Editing a nanobody against the head decoration protein

The target is the head decoration protein, possibly one domain of it: MIFSKTSVSGTVEILAADEFTAIPILVDETSAVKAGTPMTSAGKKIAATSFATAAGMLLYDVDPTVNPNGALLVQGVVDKKKAQAHSGVTLDTTFAVPGIILRDNIGVNE
The binder is a nanobody, numbered sequentially along the chain, and its starting sequence is: QVQLQESGGGLVQAGGSLRLSCAASERDDSIAAMGWFRQGPGKEREFAAAILGGSSNTYYADSVKGRFTISRDNDKNTVYLQMNSLKPDDTAVYYCAALQYFLAGNLYSSKSYNYWGQGTQVTVSS

Predicted complex (target, then binder):
């Protein structure tokens, strides 16, 4: 299944560009996971100090106590500020999923 | 490469109980969920229950909620379906299925499951 920007319903838009690739994932957590959270390929969130095992980023919010179906962003451009603010996860340089570009506007002229 | 083997089906009176078992031939760390589907006479195969590989969160069709319980024994690579308060409408062939996270789709859709058992018949008499 291929997701599109217009087919994704969620609370926050974390994408900074229209072109992206996401794959289906089952969120294997006991509580809700917010869009912008780095995830392993096994559907586990990564909230800590190292993102080396990240396979992608959760594209929209998932409450696995209700429905574990989710979308894992594996390629695309992410608005870093929005993703961090919504997920509560601070992304550092250890987040290095090859297909994902984090757009950071801090320090740029407009 | 994972083979699934169901057991525990049979004939039971309405109001009775059965426990189905699904043994996996080997441990496969790529399995994101194990589930049970059922197909009644003249009906399409439908979702009954599933359990996630890590969290052990469980999910049930509305028609079986409160009566069926899915569980897992990781040491035996076996998933169980405890079926209580059985009704004639529960009569079906019950299939065990496994869903891999690389090909993961909709937990509730049979089309998302990669491995299937042969099925075990459950018949509930009135």
């Amino acid at each position: 299944m291929i997701f599109s920007k217009t087919s994704v319903s969620g609370t926050v838009e974390i994408l900074a560009a229209d072109e992206f690739t996401a794959i289906p994932i089952l969120v294997d957590e006991t509580s809700a996971v917010k869009a912008g959270t780095p995830m392993t390929s096994a559907g586990k969130k990564i909230a800590a100090t190292s993102f080396a095992t990240a396979a992608g980023m959760l594209l929209y919010d998932v409450d696995p106590t209700v429905n574990p179906n989710g979308a894992l962003l594996v390629q695309g451009v992410v608005d870093k500020k929005k993703a961090q603010a919504h997920s509560g996860v601070t992304l550092d340089t250890t987040f290095a999923v090859p297909g994902i570009i984090l757009r950071d506007n801090i320090g740029v002229n407009e | 490469q994972v083979q699934l083997q169901e057991s525990g089906g049979g004939l039971v009176q309405a109001g009775g109980s059965l426990r189905l078992s699904c043994a996996a031939s080997e441990r496969d760390d790529s399995i994101a969920a194990m589930g049970w589907f059922r197909q009644g006479p003249g009906k399409e195969r439908e979702f009954a229950a599933a359990i996630l590989g890590g969290s052990s969160n469980t999910y049930y069709a509305d028609s079986v909620k409160g009566r069926f319980t899915i569980s897992r024994d990781n040491d035996k690579n076996t998933v169980y379906l405890q079926m209580n308060s059985l009704k004639p409408d529960d009569t079906a062939v019950y299939y065990c299925a496994a869903l891999q996270y690389f090909l993961a789709g909709n937990l509730y859709s049979s089309k998302s499951y990669n491995y299937w058992g042969q099925g075990t018949q459950v018949t509930v008499s009135s």

Nobody has measured binding here; every structure and every effect described below was computed by a structure prediction model.

The first mutant carried Leu52Ile, in CDR2 of the binder. The predicted effect was neutral, so the parent sequence stayed as it was. Leu52 had packed against the target's Asp28; Ile52 did the same and also reached the target's Pro68. The two side chains are isomers of equal size and similar greasiness, which probably explains the small difference.

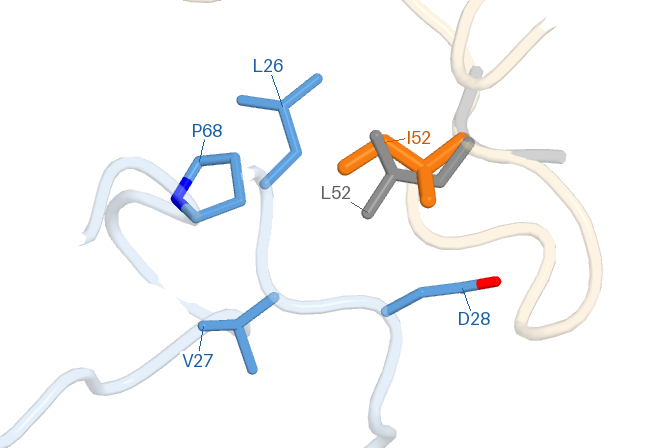
Leu52Ile, with the old side chain in gray, the new one in orange and target residues including Asp28 and Pro68 in blue. Only one of the repeated predictions is pictured each time, with dashes for its possible hydrogen bonds; the description keeps to bonds found in a majority of the models.

The next mutant combined Asn57His in CDR2 with Tyr101Leu in CDR3. It scored far below the parent sequence and was dropped. In the parent, the Asn57 side chain hydrogen-bonded to the backbone of the target's Glu29, and Tyr101 packed on its Ser41 and Ala42. The model could not place the mutant reliably, so its contacts cannot be read, nor can the blame be divided between the edits.

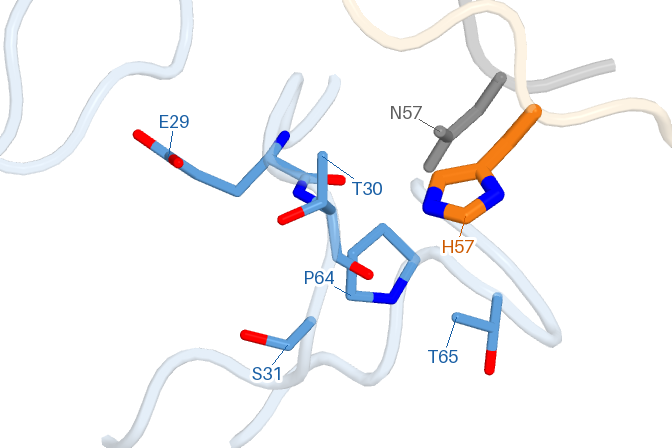
Asn57His, shown with target residues Glu29 and Pro64.

Leu107Ile, in CDR3, came next, and it scored level with the parent sequence, which was kept. Ile107 still packed on the target's Leu26 and Pro68, and its backbone still hydrogen-bonded to Asn69. Elsewhere, the binder's Asn57 side chain gained a hydrogen bond to the backbone of Pro64. As at position 52, swapping one isomer for the other probably changed too little to matter.

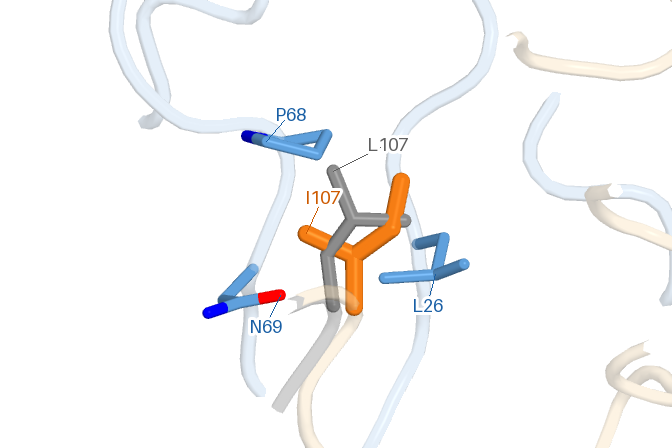
Leu107Ile, shown with target residues Leu26, Pro68 and Asn69.

Tyr108Ser removed an aromatic ring from CDR3. In silico it neither gained nor lost noticeably, and the parent sequence stood. Tyr108 had made only marginal contact with the target, around Val66 to Asn69, and Ser108 made none that lasted. Other contacts shifted: the binder's Phe102 now met Leu26, while Tyr101 lost Ser41 and Ala42 and Asn106 lost its hydrogen bond to Asn69. These gains and losses may have roughly cancelled.

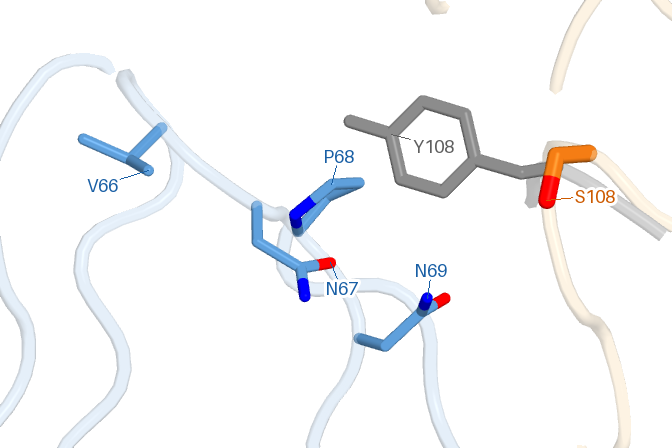
Tyr108Ser, shown with target residues Val66, Asn67, Pro68 and Asn69.

Leu107Tyr returned to the middle of CDR3. The mutant underperformed the parent sequence in silico and was not kept. Tyr107 still packed on the target's Leu26 and Pro68 and added Asn69, but the backbone hydrogen bond to Asn69 disappeared. The bulkier ring may have cost more by disturbing that bond than it earned in surface contact.

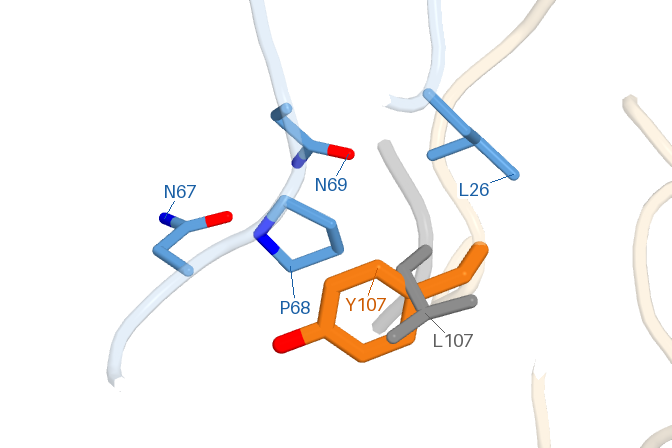
Leu107Tyr, shown with target residues Leu26, Pro68 and Asn69.

Leu52Met was then tested in CDR2. The modelled interaction got stronger, and this mutant became the new parent sequence. Met52 kept the contact with the target's Asp28 and added Leu26. Nearby, the binder's Asn57 gained a side-chain hydrogen bond to the backbone of Pro64, and Tyr101 gained one to Asp28 while leaving Ser41. Methionine's longer, more flexible side chain probably helped it reach a second residue.

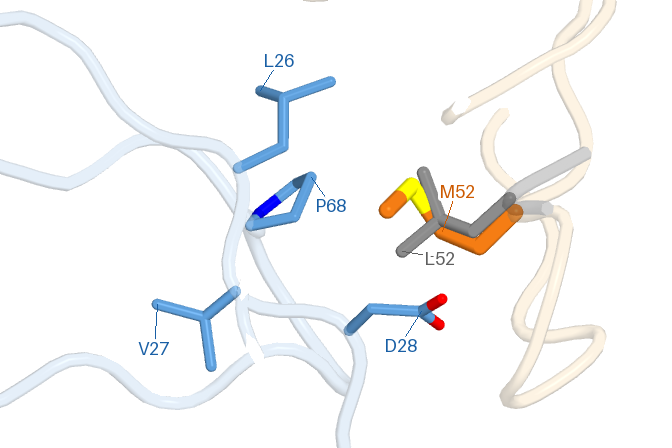
Leu52Met, shown with target residues Leu26, Asp28 and Pro68.

On this parent, Tyr101Arg put a positive charge into CDR3. The predicted effect was strongly negative, and the edit was discarded. Tyr101 had hydrogen-bonded to the target's Asp28 and packed on Ala42. Opposite charges would seem to suit Arg101 and Asp28, but the model gave no dependable placement, so there are no contacts to explain the drop.

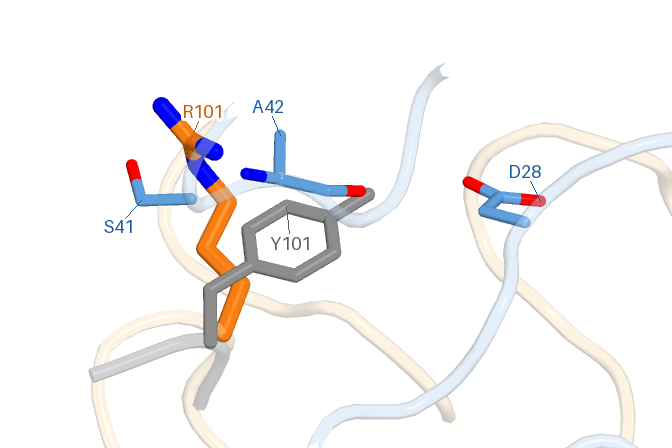
Tyr101Arg, laid onto the earlier design's pose, with target residues Asp28, Ser41 and Ala42.

Leu107Val trimmed the side chain at a CDR3 position already tested. Modelled binding became much weaker, and the parent sequence remained. Val107 kept Pro68 and the backbone hydrogen bond to Asn69 but lost the target's Leu26, which the binder's Ala104 touched instead. Losing greasy contact may have contributed, though so modest a change hardly accounts for so large a drop.

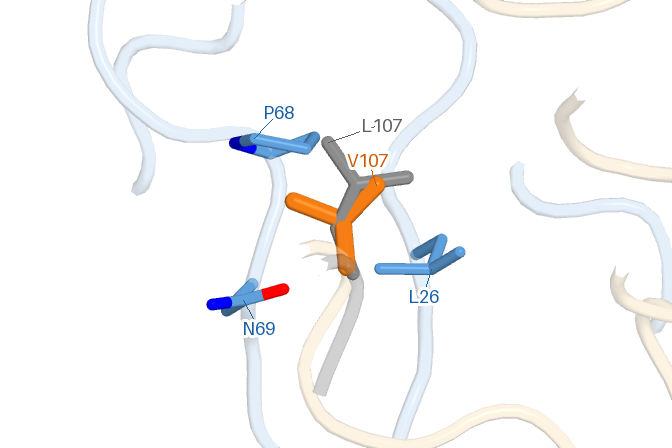
Leu107Val, shown with target residues Leu26, Pro68 and Asn69.

Tyr108Phe took only a hydroxyl group from CDR3. This mutant scored far below the parent sequence, which was retained. Tyr108 had packed on the target's Asn67. No reliable placement came out for Phe108, and since the lost hydroxyl had made no hydrogen bond to the target in the parent model, the contacts leave the result unexplained.

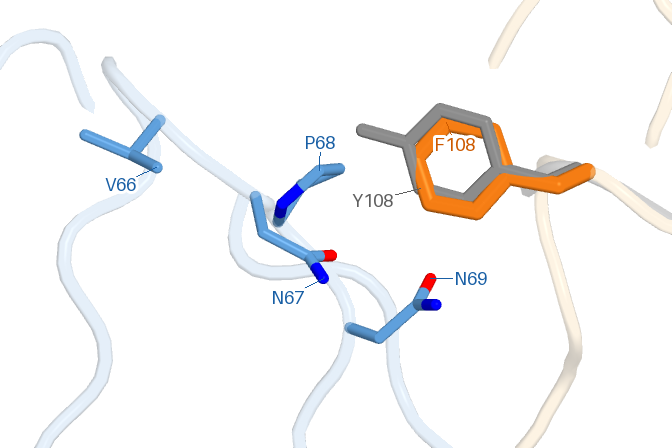
Tyr108Phe, laid onto the earlier design's pose, with target residues Val66, Asn67 and Pro68.

Ser55Asp introduced a negative charge in CDR2. It was predicted to hurt badly, and was rejected. Ser55 had hydrogen-bonded to the target's Asp28 through both its backbone and its side chain, while packing on Asp28, Glu29 and Thr30. The mutant's pose was too uncertain to interpret, but an added negative charge beside two acidic residues would probably be repelled.

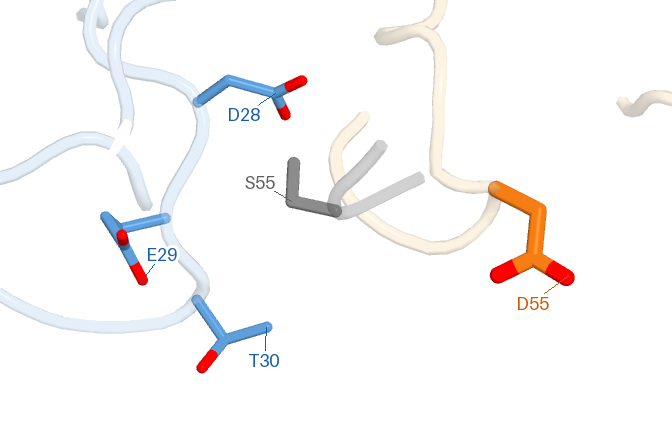
Ser55Asp, laid onto the earlier design's pose, with target residues Asp28, Glu29 and Thr30.

Leu107Ser made position 107 small and polar. The mutant scored below the parent sequence and went no further. Ser107 kept Leu26 and the backbone hydrogen bond to Asn69, and its side chain added another to Asn69, but contact with the target's Pro68 was lost. The extra polar bond probably did not repay the loss of greasy surface.

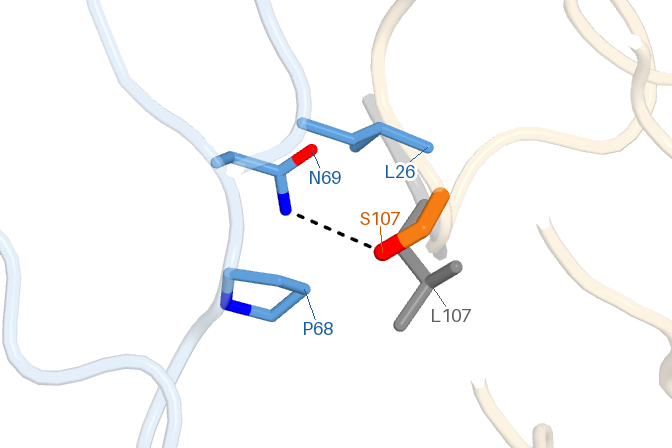
Leu107Ser, shown with target residues Leu26, Pro68 and Asn69.

Two CDR3 edits, Phe102Tyr and Leu107Val, were then made together. The pair outperformed the parent sequence in silico and replaced it. Phe102 had made no steady contact with the target. Tyr102 paired backbone to backbone with Leu26, packed on Leu26, Asp28, Ala42 and Gly43, and hydrogen-bonded to Asp28 through its side chain. Val107 again lost Leu26 but kept Pro68 and its bond to Asn69. Leu107Val alone had been predicted to hurt, so the gain depends on the combination; Phe102Tyr was never tested by itself. A ring with a hydroxyl plausibly suits a site both greasy and acidic.

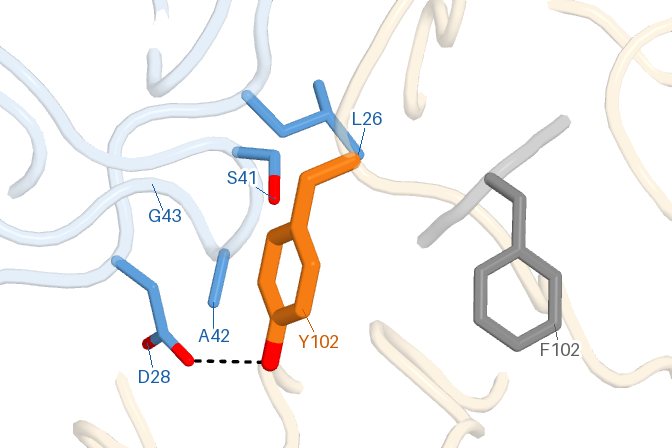
Phe102Tyr, with the old binder laid onto the new pose and target residues Leu26, Asp28, Ala42 and Gly43.

Ser55Arg and Asn57Lys brought two positive charges into CDR2. The predicted effect was severely negative, so neither was carried forward. Ser55 had its paired hydrogen bonds to Asp28, and the Asn57 side chain bonded to the backbones of the target's Glu29 and Pro64. With no trustworthy pose, the two edits cannot be separated; both replaced compact side chains with long ones, which may have crowded the site.

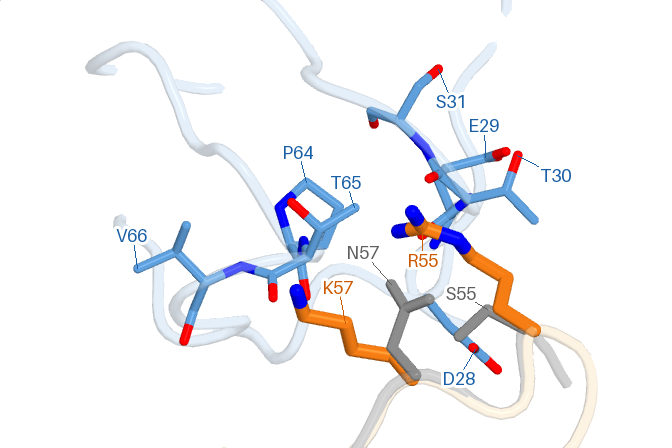
Ser55Arg and Asn57Lys, laid onto the earlier design's pose, with target residues Asp28, Glu29 and Pro64.

Tyr101Arg was repeated on the new parent. Once more it was expected to hurt greatly, and the parent sequence stood. Here Tyr101 had only grazed the target's Leu26, whereas Arg101 formed a salt bridge with Asp28, packed on Ala42 and hydrogen-bonded to its backbone. Meanwhile the binder's Tyr102 lost Leu26 and Gly43 packing, and Tyr59 lost Asn67. Displacing those tyrosine contacts may have outweighed the new charge pairing.

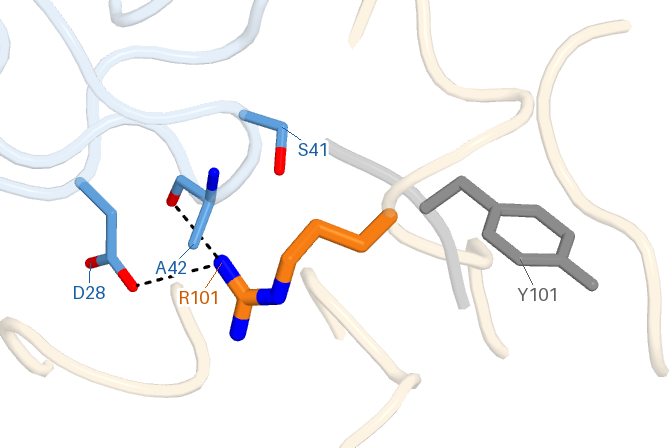
Tyr101Arg, shown with target residues Asp28, Ser41 and Ala42.

Tyr59Met in CDR2 was paired with Tyr108Thr in CDR3. The modelled interaction got much weaker, and both edits were dropped. Tyr59 had hydrogen-bonded through its side chain to the backbone of the target's Pro64 and packed on Val66, Asn67 and Pro68; Tyr108 had bonded likewise to the backbone of Val66 and packed on Asn67. The mutant had no dependable pose. Losing two aromatic rings may have mattered, but the shares are unknown.

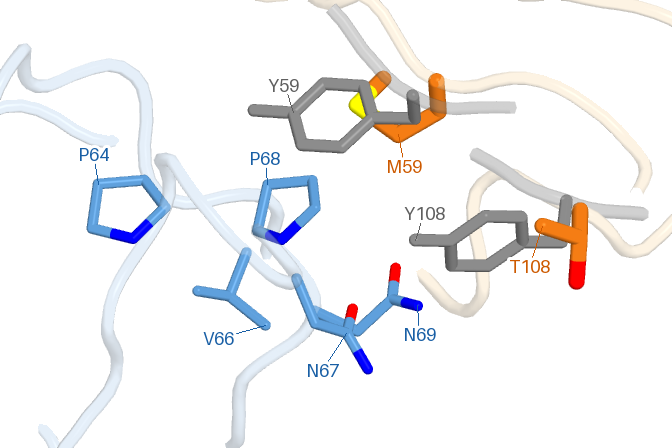
Tyr59Met and Tyr108Thr, shown with target residues Pro64, Val66, Asn67 and Pro68.

Ser55Lys tested a single positive charge in CDR2. It scored far below the parent sequence and was refused. Lys55 kept its backbone hydrogen bond to Asp28 and its packing on Asp28, Glu29 and Thr30, but lost the side-chain hydrogen bond to Asp28. Elsewhere, a backbone pairing between the binder's Ala104 and the target's Pro24 vanished. Lysine's length probably suits this spot less well than compact serine, despite the acidic neighbors.

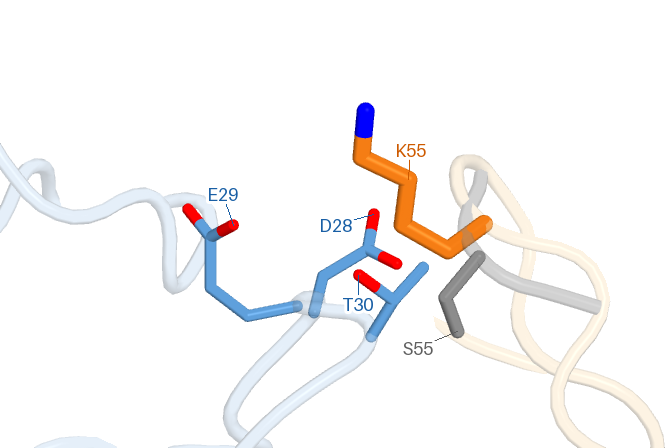
Ser55Lys, shown with target residues Asp28, Glu29 and Thr30.

Tyr108Phe was tried again, now beside Tyr102 and Val107. This time the mutant scored above the parent sequence and took its place. Phe108 still packed on the target's Asn67 but gave up the side-chain hydrogen bond to the backbone of Val66, and a few contacts elsewhere were lost too. The contacts therefore do not explain the gain; they show only that the ring kept its place without the hydroxyl.

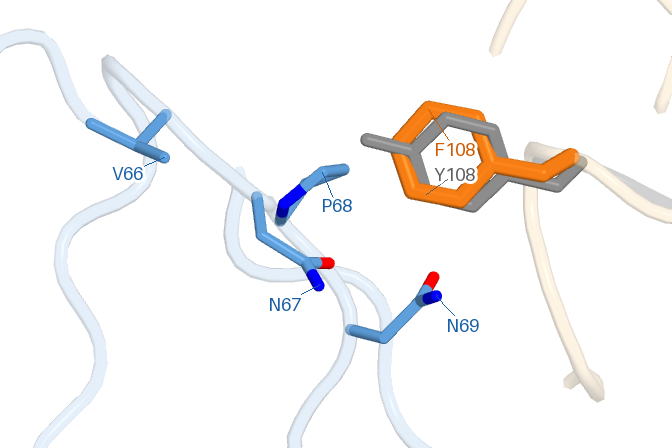
Tyr108Phe, shown with target residues Val66, Asn67 and Pro68.

Tyr102Thr shortened the CDR3 side chain introduced earlier. The predicted effect was sharply negative, and the parent sequence was kept. Thr102 held the backbone pairing with Leu26 and some packing on Leu26 and Ala42, and its side chain gained a hydrogen bond to the backbone of Ser41. It lost both the packing and the hydrogen bond to Asp28, and the packing on Gly43. Threonine is probably too small to replace the ring.

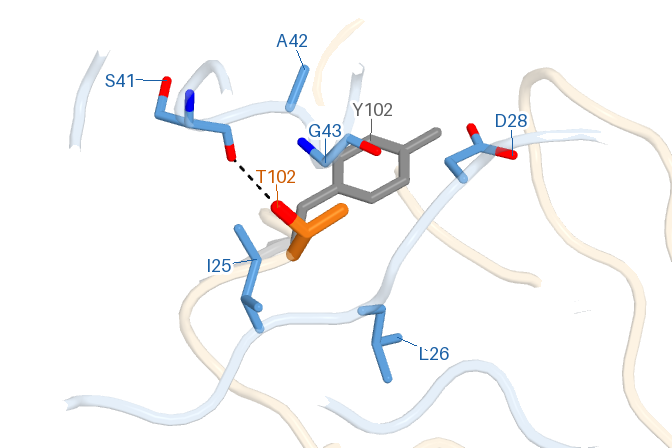
Tyr102Thr, shown with target residues Leu26, Asp28, Ser41, Ala42 and Gly43.

The best design overall therefore carried Leu52Met, Phe102Tyr, Leu107Val and Tyr108Phe, and was predicted to be far better than the start: QVQLQESGGGLVQAGGSLRLSCAASERDDSIAAMGWFRQGPGKEREFAAAIMGGSSNTYYADSVKGRFTISRDNDKNTVYLQMNSLKPDDTAVYYCAALQYYLAGNVFSSKSYNYWGQGTQVTVSS

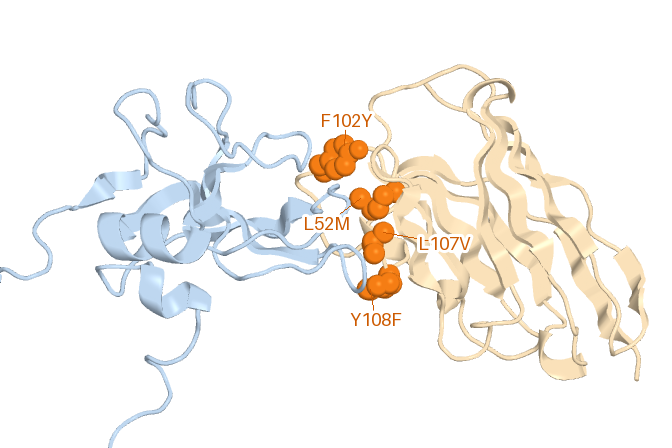
The whole complex, with the target in pale blue, the binder in pale orange and the side chains at 52, 102, 107 and 108 as orange spheres.

Taken together, the predictions favor a binder that meets the target's acidic Asp28 with compact hydrogen-bonding groups and covers its greasy patches, Leu26 and Pro68, with well-fitted side chains. Position 55 favors serine: aspartate and lysine each scored far lower, as did arginine in a pair. Position 102 favors tyrosine over threonine, and position 52 a flexible, greasy side chain, with methionine ahead of leucine and isoleucine. Position 107 wants a greasy side chain of moderate size, as tyrosine and serine both fell short, but valine is favored only alongside Tyr102. At 108, phenylalanine helped in one background and hurt in another, so its value depends on its neighbors. Arginine at 101 is best avoided, even where it can pair with Asp28. Asn57 and Tyr59 appear worth keeping for their hydrogen bonds to the target's backbone, though they were changed only in company with other edits. Gly54, Leu99, Leu103 and Asn106 also touch the target in the final model, but none was tested.